# Side-chain changes in a minibinder against a Sphaerochaeta transposase domain

The target is the transposase IS110-like N-terminal domain-containing protein of Sphaerochaeta halotolerans.

Target sequence: MGNKQREEKIEQLSVGVDLHKSNFTVCVMREDGELLQEEMYRTTDQGYCSFVQRMHGWEEELGCSVALAVETTGNARFFKNWMEGEGFPVVVVNTNKSKVISQSTKKNDRGNA

Starting minibinder: NFVISIPGLNPEERLILALLIRTFKKYAKYARKRGMSDEEIQEEFRSVVKSAVEDMKEERKQQ

Folding the sequences together gives this model.
């Protein structure tokens, strides 16, 4: 009937999307924490379509699935609706980027030595 | 150029890492110039990723 052996784990690529008004940057991470690729697209219908084609290419070439994450921004709902309509799951994440930057720069800006 | 690798993350942690990787790359360049080891940099990034994931989990529990 079914092949229920614990044979297959399909790698899932983790893609972080940084949305801006005119472009967005994607960072593709493998399961072992390696950055595979970093690309930029225009925030236009053509740019979205090009990114979708690119993701399908990764699925075919690597035998993987693709999951996306994007920060809560003004464009995040439009992006999520588009990519989910193309079959790619999207998580909208509220990260503390200002906290990360502030803590890192404060430690290094105290170079009294 | 990017030598930071953070293995052993669950799927949600990997998504957060992917969102922050560009910020981490900028920080790593700066930190290396100031003499931080790769291990020190990796520990700092791991802490940030864990904190962000905990914030996400807390938001889910309140739903």
């Amino acid at each position: 009937m079914g092949n229920k052996q614990r044979e297959e784990k399909i790698e899932q690529l983790s893609v972080g999307v940084d949305l801006h008004k005119s472009n967005f940057t994607v960072c593709v991470m493998r399961e072992d924490g390696e950055l595979l690729q970093e690309e930029m697209y225009r925030t236009t219908d053509q740019g979205y379509c090009s990114f979708v084609q690119r993701m399908h290419g990764w699925e075919e070439e690597l035998g993987c699935s693709v999951a996306l994450a994007v920060e809560t921004t003004g464009n995040a709902r439009f992006f999520k609706n588009w990519m989910e309509g193309e079959g790619f799951p999207v998580v909208v994440v509220n990260t503390n980027k200002s906290k990360v930057i502030s803590q890192s720069t404060k430690k290094n800006d105290r170079g009294n030595a | 150029n990017f030598v930071i690798s953070i293995p052993g993350l669950n799927p949600e942690e990997r998504l957060i890492l992917a969102l922050l990787i560009r910020t981490f790359k900028k920080y790593a360049k700066y930190a290396r110039k100031r003499g931080m080891s790769d291990e020190e940099i990796q520990e700092e990034f791991r802490s940030v990723v864990k904190s962000a994931v905990e914030d996400m989990k807390e938001e889910r529990k309140q739903q």

All structures and binding effects here are computed rather than measured, and the predictions may be mistaken.

## Variant 1

By the model's reckoning, the Leu15→Ile + Phe24→Ser variant is a far weaker binder than the starting design, which remains the baseline. Leu15, in the binder's first helix, lies against the target's strand residues Ser14, Ala67, Leu68 and Ala69, while Phe24 only grazes target Val100. The variant has no reliable placement. Isoleucine branches closer to the backbone and may fit poorly, but losing the phenylalanine ring could also destabilize the binder.

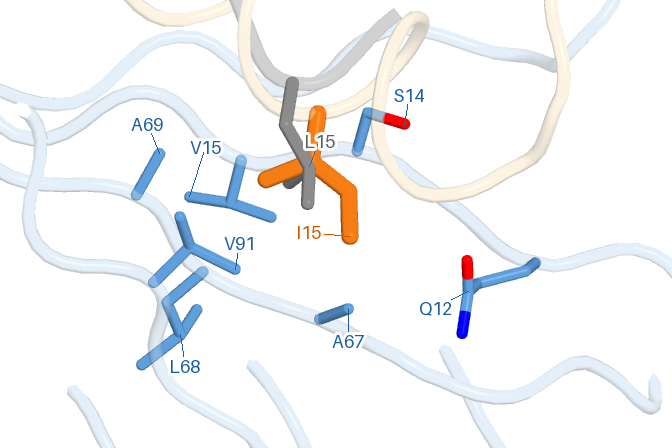
Leu15→Ile near target Ser14, Ala67, Leu68 and Ala69, with the old side chain gray, the new one orange and target residues blue. The close-ups each come from a single predicted structure, whose polar contacts are dashed; the description keeps to bonds found in a majority of the models.

## Variant 2

The predicted outcome of Ser5→Asn + Thr23→Ile is a loss of binding, so the baseline stands. Ser5, in the binder's N-terminal loop, brushes target Asp32 and Gly33, whereas asparagine finds no lasting partner. Position 23 stays marginal, trading target Val100 for Glu71. The binder shifts, gaining loop contacts while its Ile21 leaves target Met29. These mixed changes do not clearly explain the loss.

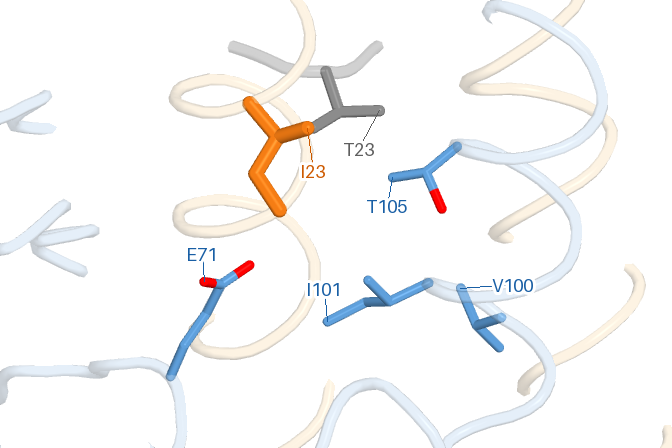
Thr23→Ile with target Glu71, Val100, Ile101 and Thr105.

## Variant 3

With Val3→Arg + Met56→Leu in place, predicted binding is stronger, and this variant becomes the baseline. Val3 has no stable partner, but arginine forms salt bridges with Asp32 and Glu34 in an acidic target loop. Binder Phe2 and Ile4 also gain backbone hydrogen bonds to target Leu35 and Gly33. In the second helix, Leu56 touches target Val93 more lightly than methionine did. Anchoring of the binder's loop is a plausible cause, although neither mutation is tested alone.

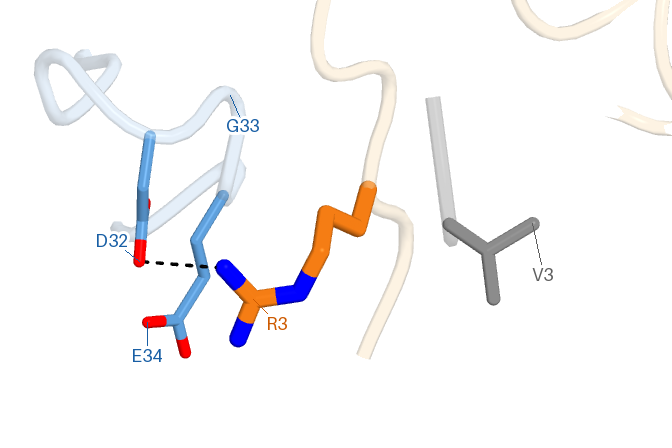
Val3→Arg with target Asp32, Gly33 and Glu34, the old binder laid onto the new pose.

## Variant 4

Modeling suggests that, upon Leu15→Tyr + Ile21→Leu, the binder loses much of its affinity, and both mutations are dropped. In the baseline, Leu15 nestles against the target's strands, including Val91, and Ile21 covers target Cys27 and Met29. The variant cannot be placed with confidence. A rigid aromatic ring may be hard to accommodate at position 15, though the reshaped side chain at 21 could contribute.

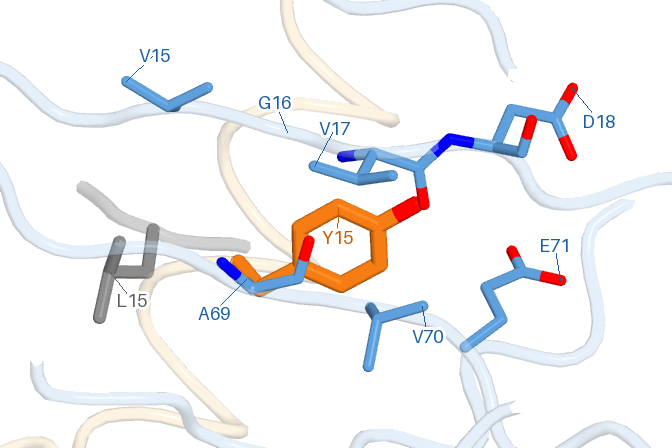
Leu15→Tyr near target Gly16, Ala69 and Glu71, the variant laid onto the earlier design's pose.

## Variant 5

After Arg3→Glu + Leu17→Met, the binder is predicted to hold the target far more loosely than the baseline, which is kept. No dependable pose emerges. Glutamate puts a negative charge where arginine paired with target Asp32 and Glu34, so repulsion is a likely factor. The effect of replacing Leu17, which rests on target Met29, cannot be separated from it.

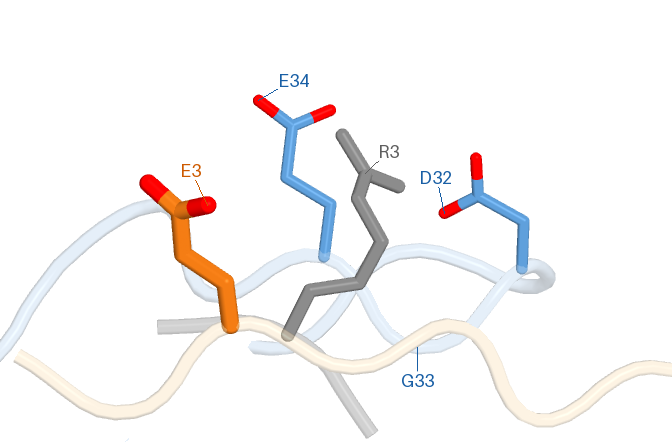
Arg3→Glu beside target Asp32, Gly33 and Glu34.

## Variant 6

With Arg14→Leu + Leu17→Ala, the modeled complex seems about as tightly bound, and the baseline is unchanged. Leu14 still touches target Glu31 but gives up arginine's salt bridge, and the small Ala17 still reaches target Met29. The binder's loop rearranges: Ile6 gains a backbone hydrogen bond to target Gly33, while Phe2 loses its bond to Leu35 and Arg3 its bridge to Asp32. In this setting, neither original side chain appears essential.

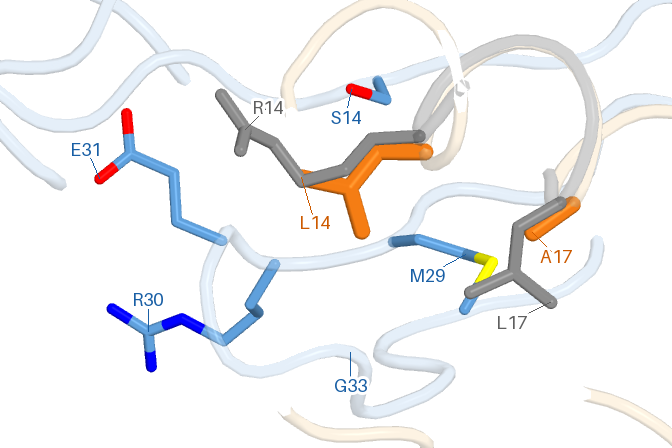
Arg14→Leu + Leu17→Ala with target Ser14, Met29 and Glu31.

## Variant 7

By the model's reckoning, the Phe2→Met + Ile16→Thr variant is a stronger binder, and it becomes the baseline. Met2 keeps the backbone hydrogen bond to target Leu35, which needs no particular side chain. Ile16 sat against target Val93, whereas the more polar threonine only skims Val93 and Ser98. The pose shifts, bringing binder Ile4 against target Gly33 and Leu35, and Ile6 against Met29, as binder Ala18 and Ile21 leave Met29. Closer seating of the loop may explain the gain, but neither mutation can claim it alone.

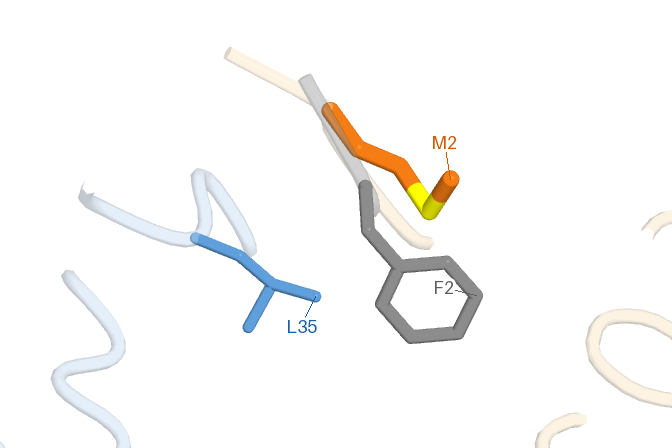
Phe2→Met beside target Leu35.

## Variant 8

The predicted outcome of Met2→Gln + Leu19→Glu is a large loss of binding, and the baseline stays. No trustworthy pose is found. Glutamine could in principle keep the backbone bond at position 2, so suspicion falls more on position 19. Leu19 covers target Gly16, Ala69, Val70, Glu71 and Val93, and glutamate would bury a charge on this mostly nonpolar surface, close to another acid.

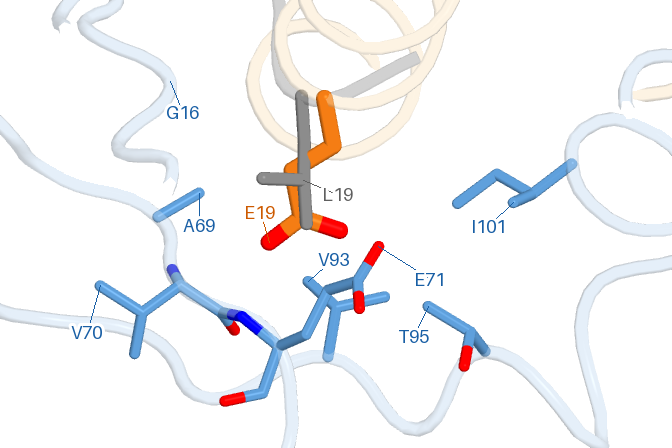
Leu19→Glu near target Gly16, Ala69, Glu71 and Val93, the variant laid onto the earlier design's pose.

## Variant 9

With Met2→Phe + Arg14→Leu in place, predicted binding is far weaker than for the baseline, which is retained. Arg14 touches target Met29 and forms a salt bridge with Glu31, which leucine cannot do, and the variant has no well-defined pose. Yet Phe2 and Leu14 coexist harmlessly in variant 6, alongside Ile16 and Ala17. Their effect seems to depend on the surrounding sequence, in a way the contacts do not explain.

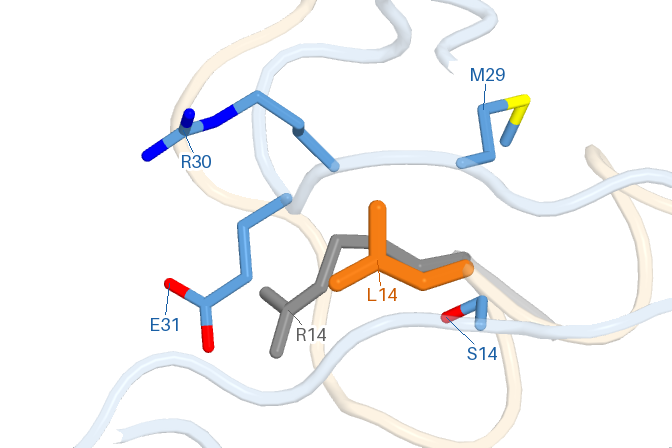
Arg14→Leu near target Ser14, Met29, Arg30 and Glu31.

## Variant 10

Modeling suggests that, upon Leu15→Tyr + Phe24→Arg, the binder loses affinity sharply, so neither mutation is kept. Leucine's fit against the target's strands gives way to an uncertain pose. This repeats the result for tyrosine in variant 4, supporting the idea that a ring suits this site poorly. Phe24 only grazes target Ser104, but a charge there could be disruptive in its own right.

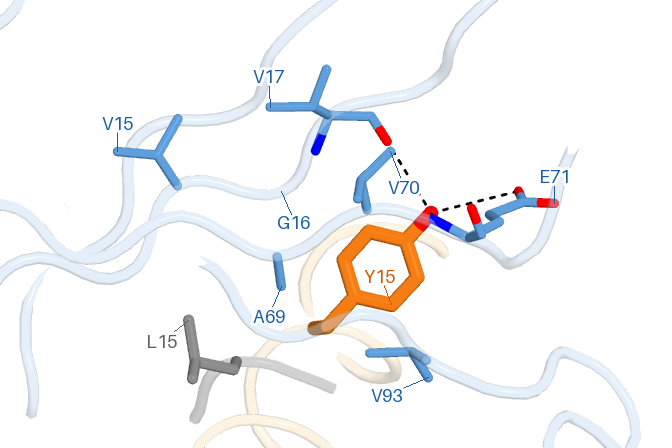
Leu15→Tyr near target Gly16, Ala69, Glu71 and Val93.

## Variant 11

After Ile4→Val + Leu15→Arg, the binder is expected to hold on far more loosely, and the baseline remains. Ile4 lies against target Met29, Gly33 and Leu35, and valine offers less nonpolar surface to them. Arginine brings length and charge to the site Leu15 fills. With no credible pose for the variant, the loss cannot be assigned to either change.

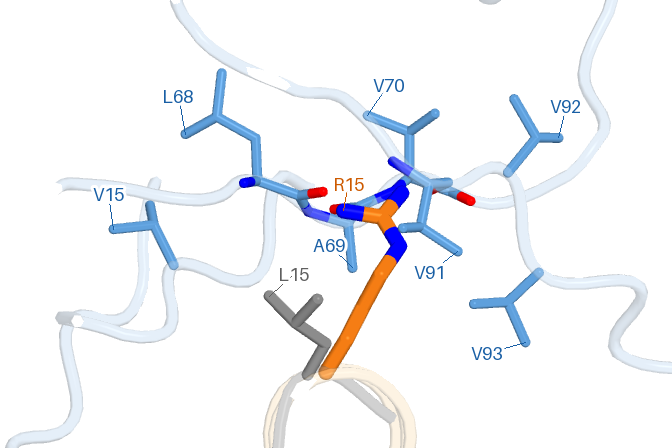
Leu15→Arg near target Leu68, Ala69, Val91 and Val93, the variant laid onto the earlier design's pose.

## Variant 12

With Asn1→Leu + Leu19→Met, the modeled complex seems much more loosely bound, and the variant is set aside. Asn1 hydrogen-bonds to target Glu34 and touches Leu35, while leucine makes no persistent contact. Met19 keeps all the target neighbors of Leu19 and adds Val17 and Thr95. A wider reach thus does not guarantee better predicted binding. The lost terminal hydrogen bond or a poorer fit of flexible methionine could be responsible.

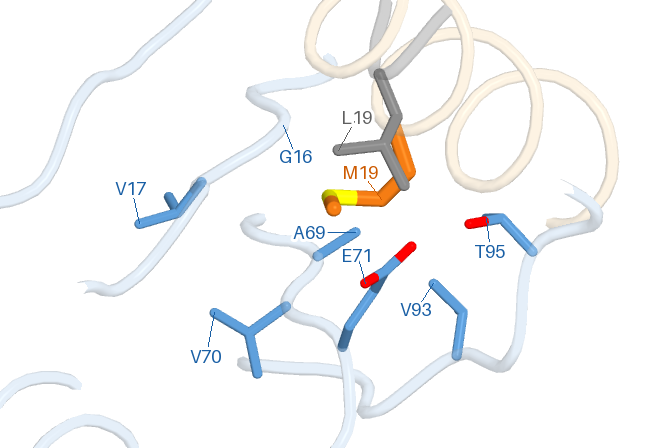
Leu19→Met with target Gly16, Val17, Ala69, Glu71, Val93 and Thr95.

## Variant 13

By the model's reckoning, the Arg14→His + Leu15→Ser variant is a far weaker binder than the baseline, which stays in place. Its position on the target is unresolved. Histidine, shorter and mostly neutral, is a poor substitute in the salt bridge with target Glu31. Serine is probably too small to cover the surface from target Ala67 to Val91 that leucine occupies.

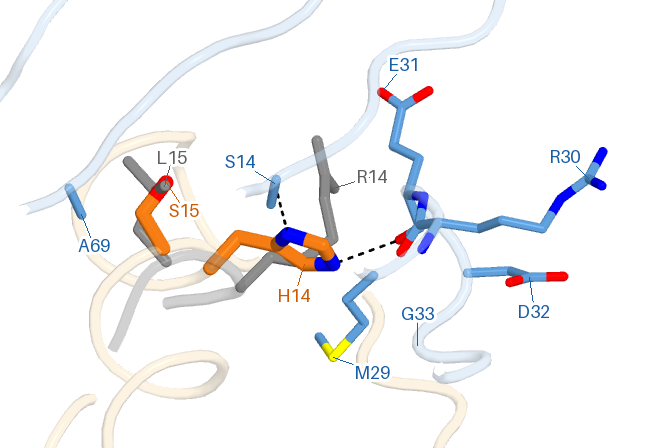
Arg14→His + Leu15→Ser near target Ser14, Met29, Glu31 and Ala69.

## Variant 14

The predicted outcome of Ile21→Phe + Tyr27→Phe is a large loss of binding, leaving the baseline as it is. Ile21 fits against target Cys27 and Leu35, but phenylalanine only brushes Cys27. Without its hydroxyl, residue 27 has a fainter contact with target Asn108. Binder Arg22 also leaves target Thr25 and swaps its salt bridge with Glu38 for one with Glu71. A ring at position 21 may unsettle this stretch of helix, though its effect is not isolated.

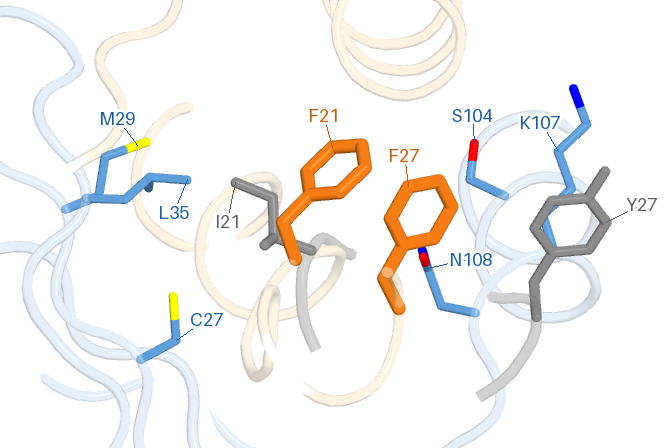
Ile21→Phe + Tyr27→Phe with target Cys27, Met29, Leu35 and Asn108.

## Variant 15

With Leu15→Arg + Tyr27→Lys in place, predicted binding is about the same, and the baseline is not replaced. Arg15 keeps most of leucine's neighbors and hydrogen-bonds to the backbone of target Leu68 and Pro89. Its aliphatic stem apparently stands in for leucine while its tip finds polar partners. Residue 27 moves from target Asn108 to Ile101, and binder Arg3 gains a salt bridge with target Glu34. Arginine at 15 can therefore be tolerated. This casts suspicion on Ile4→Val in variant 11, although Lys27 might be compensating here.

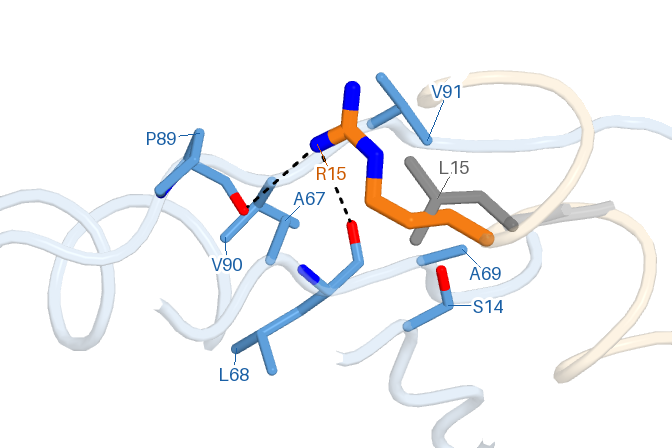
Leu15→Arg with target Ser14, Ala67, Leu68, Pro89 and Val91.

## Variant 16

Modeling suggests that, upon Ile4→Arg + Phe24→Arg, the binder loses a great deal of affinity, and the baseline stands. Arg4 retains neither isoleucine's packing nor its backbone bond to target Gly33. Binder Asn1 and Met2 also lose their hydrogen bonds to target Glu34 and Leu35. Arg24 reaches target Leu35 and forms a salt bridge with Glu38, but this apparently cannot offset the release of the binder's N-terminus.

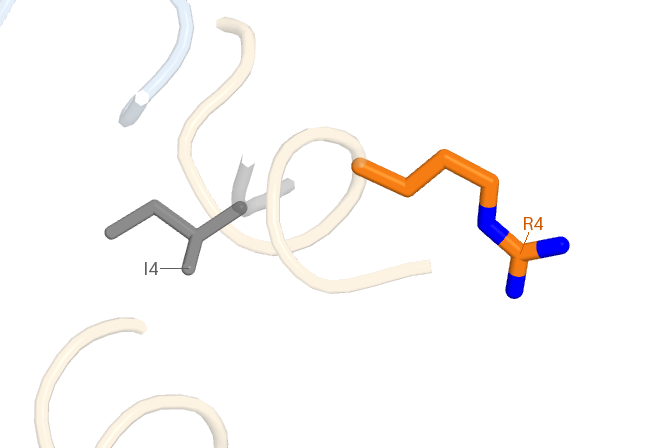
Ile4→Arg, the old binder laid onto the new pose, with no target residue close enough to be drawn.

## The final design

The best design is variant 7, which carries Phe2→Met + Val3→Arg + Ile16→Thr + Met56→Leu. It is predicted to bind far better than the starting design, and its interface is modeled with confidence.

Final sequence: NMRISIPGLNPEERLTLALLIRTFKKYAKYARKRGMSDEEIQEEFRSVVKSAVEDLKEERKQQ

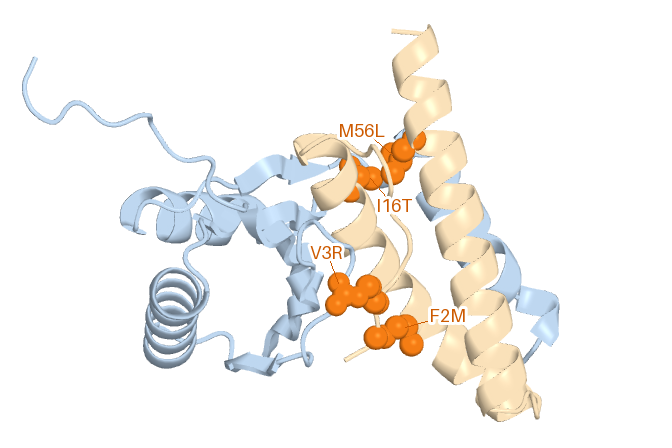
The whole final complex, with the target pale blue, the binder pale orange and side chains that differ from the start as orange spheres.

The predictions favor a binder whose N-terminal loop runs along target residues 32 to 35, held by backbone hydrogen bonds from positions 2 and 4. That loop does best with a hydrogen-bonding asparagine at 1, a positive arginine at 3 facing the target's acids, and nonpolar isoleucines at 4 and 6 against target Met29.

In the first helix, the favored core is aliphatic: Leu15 and Leu19 over the target's strands around Ala69, and Ile21 against target Cys27 and Leu35. Basic residues flank it, with binder Arg14 pairing with target Glu31, Arg22 with Asp18 and Glu38, and Lys25 with Glu38. Position 17 can be small and position 15 can take arginine, each in one tested setting.

The predictions argue against acids at binder positions 3 and 19, rings at 15 and 21, isoleucine or serine at 15, and replacing Ile4 or the lightly contacting Phe24. Because every mutation comes paired with another, these preferences remain inferences.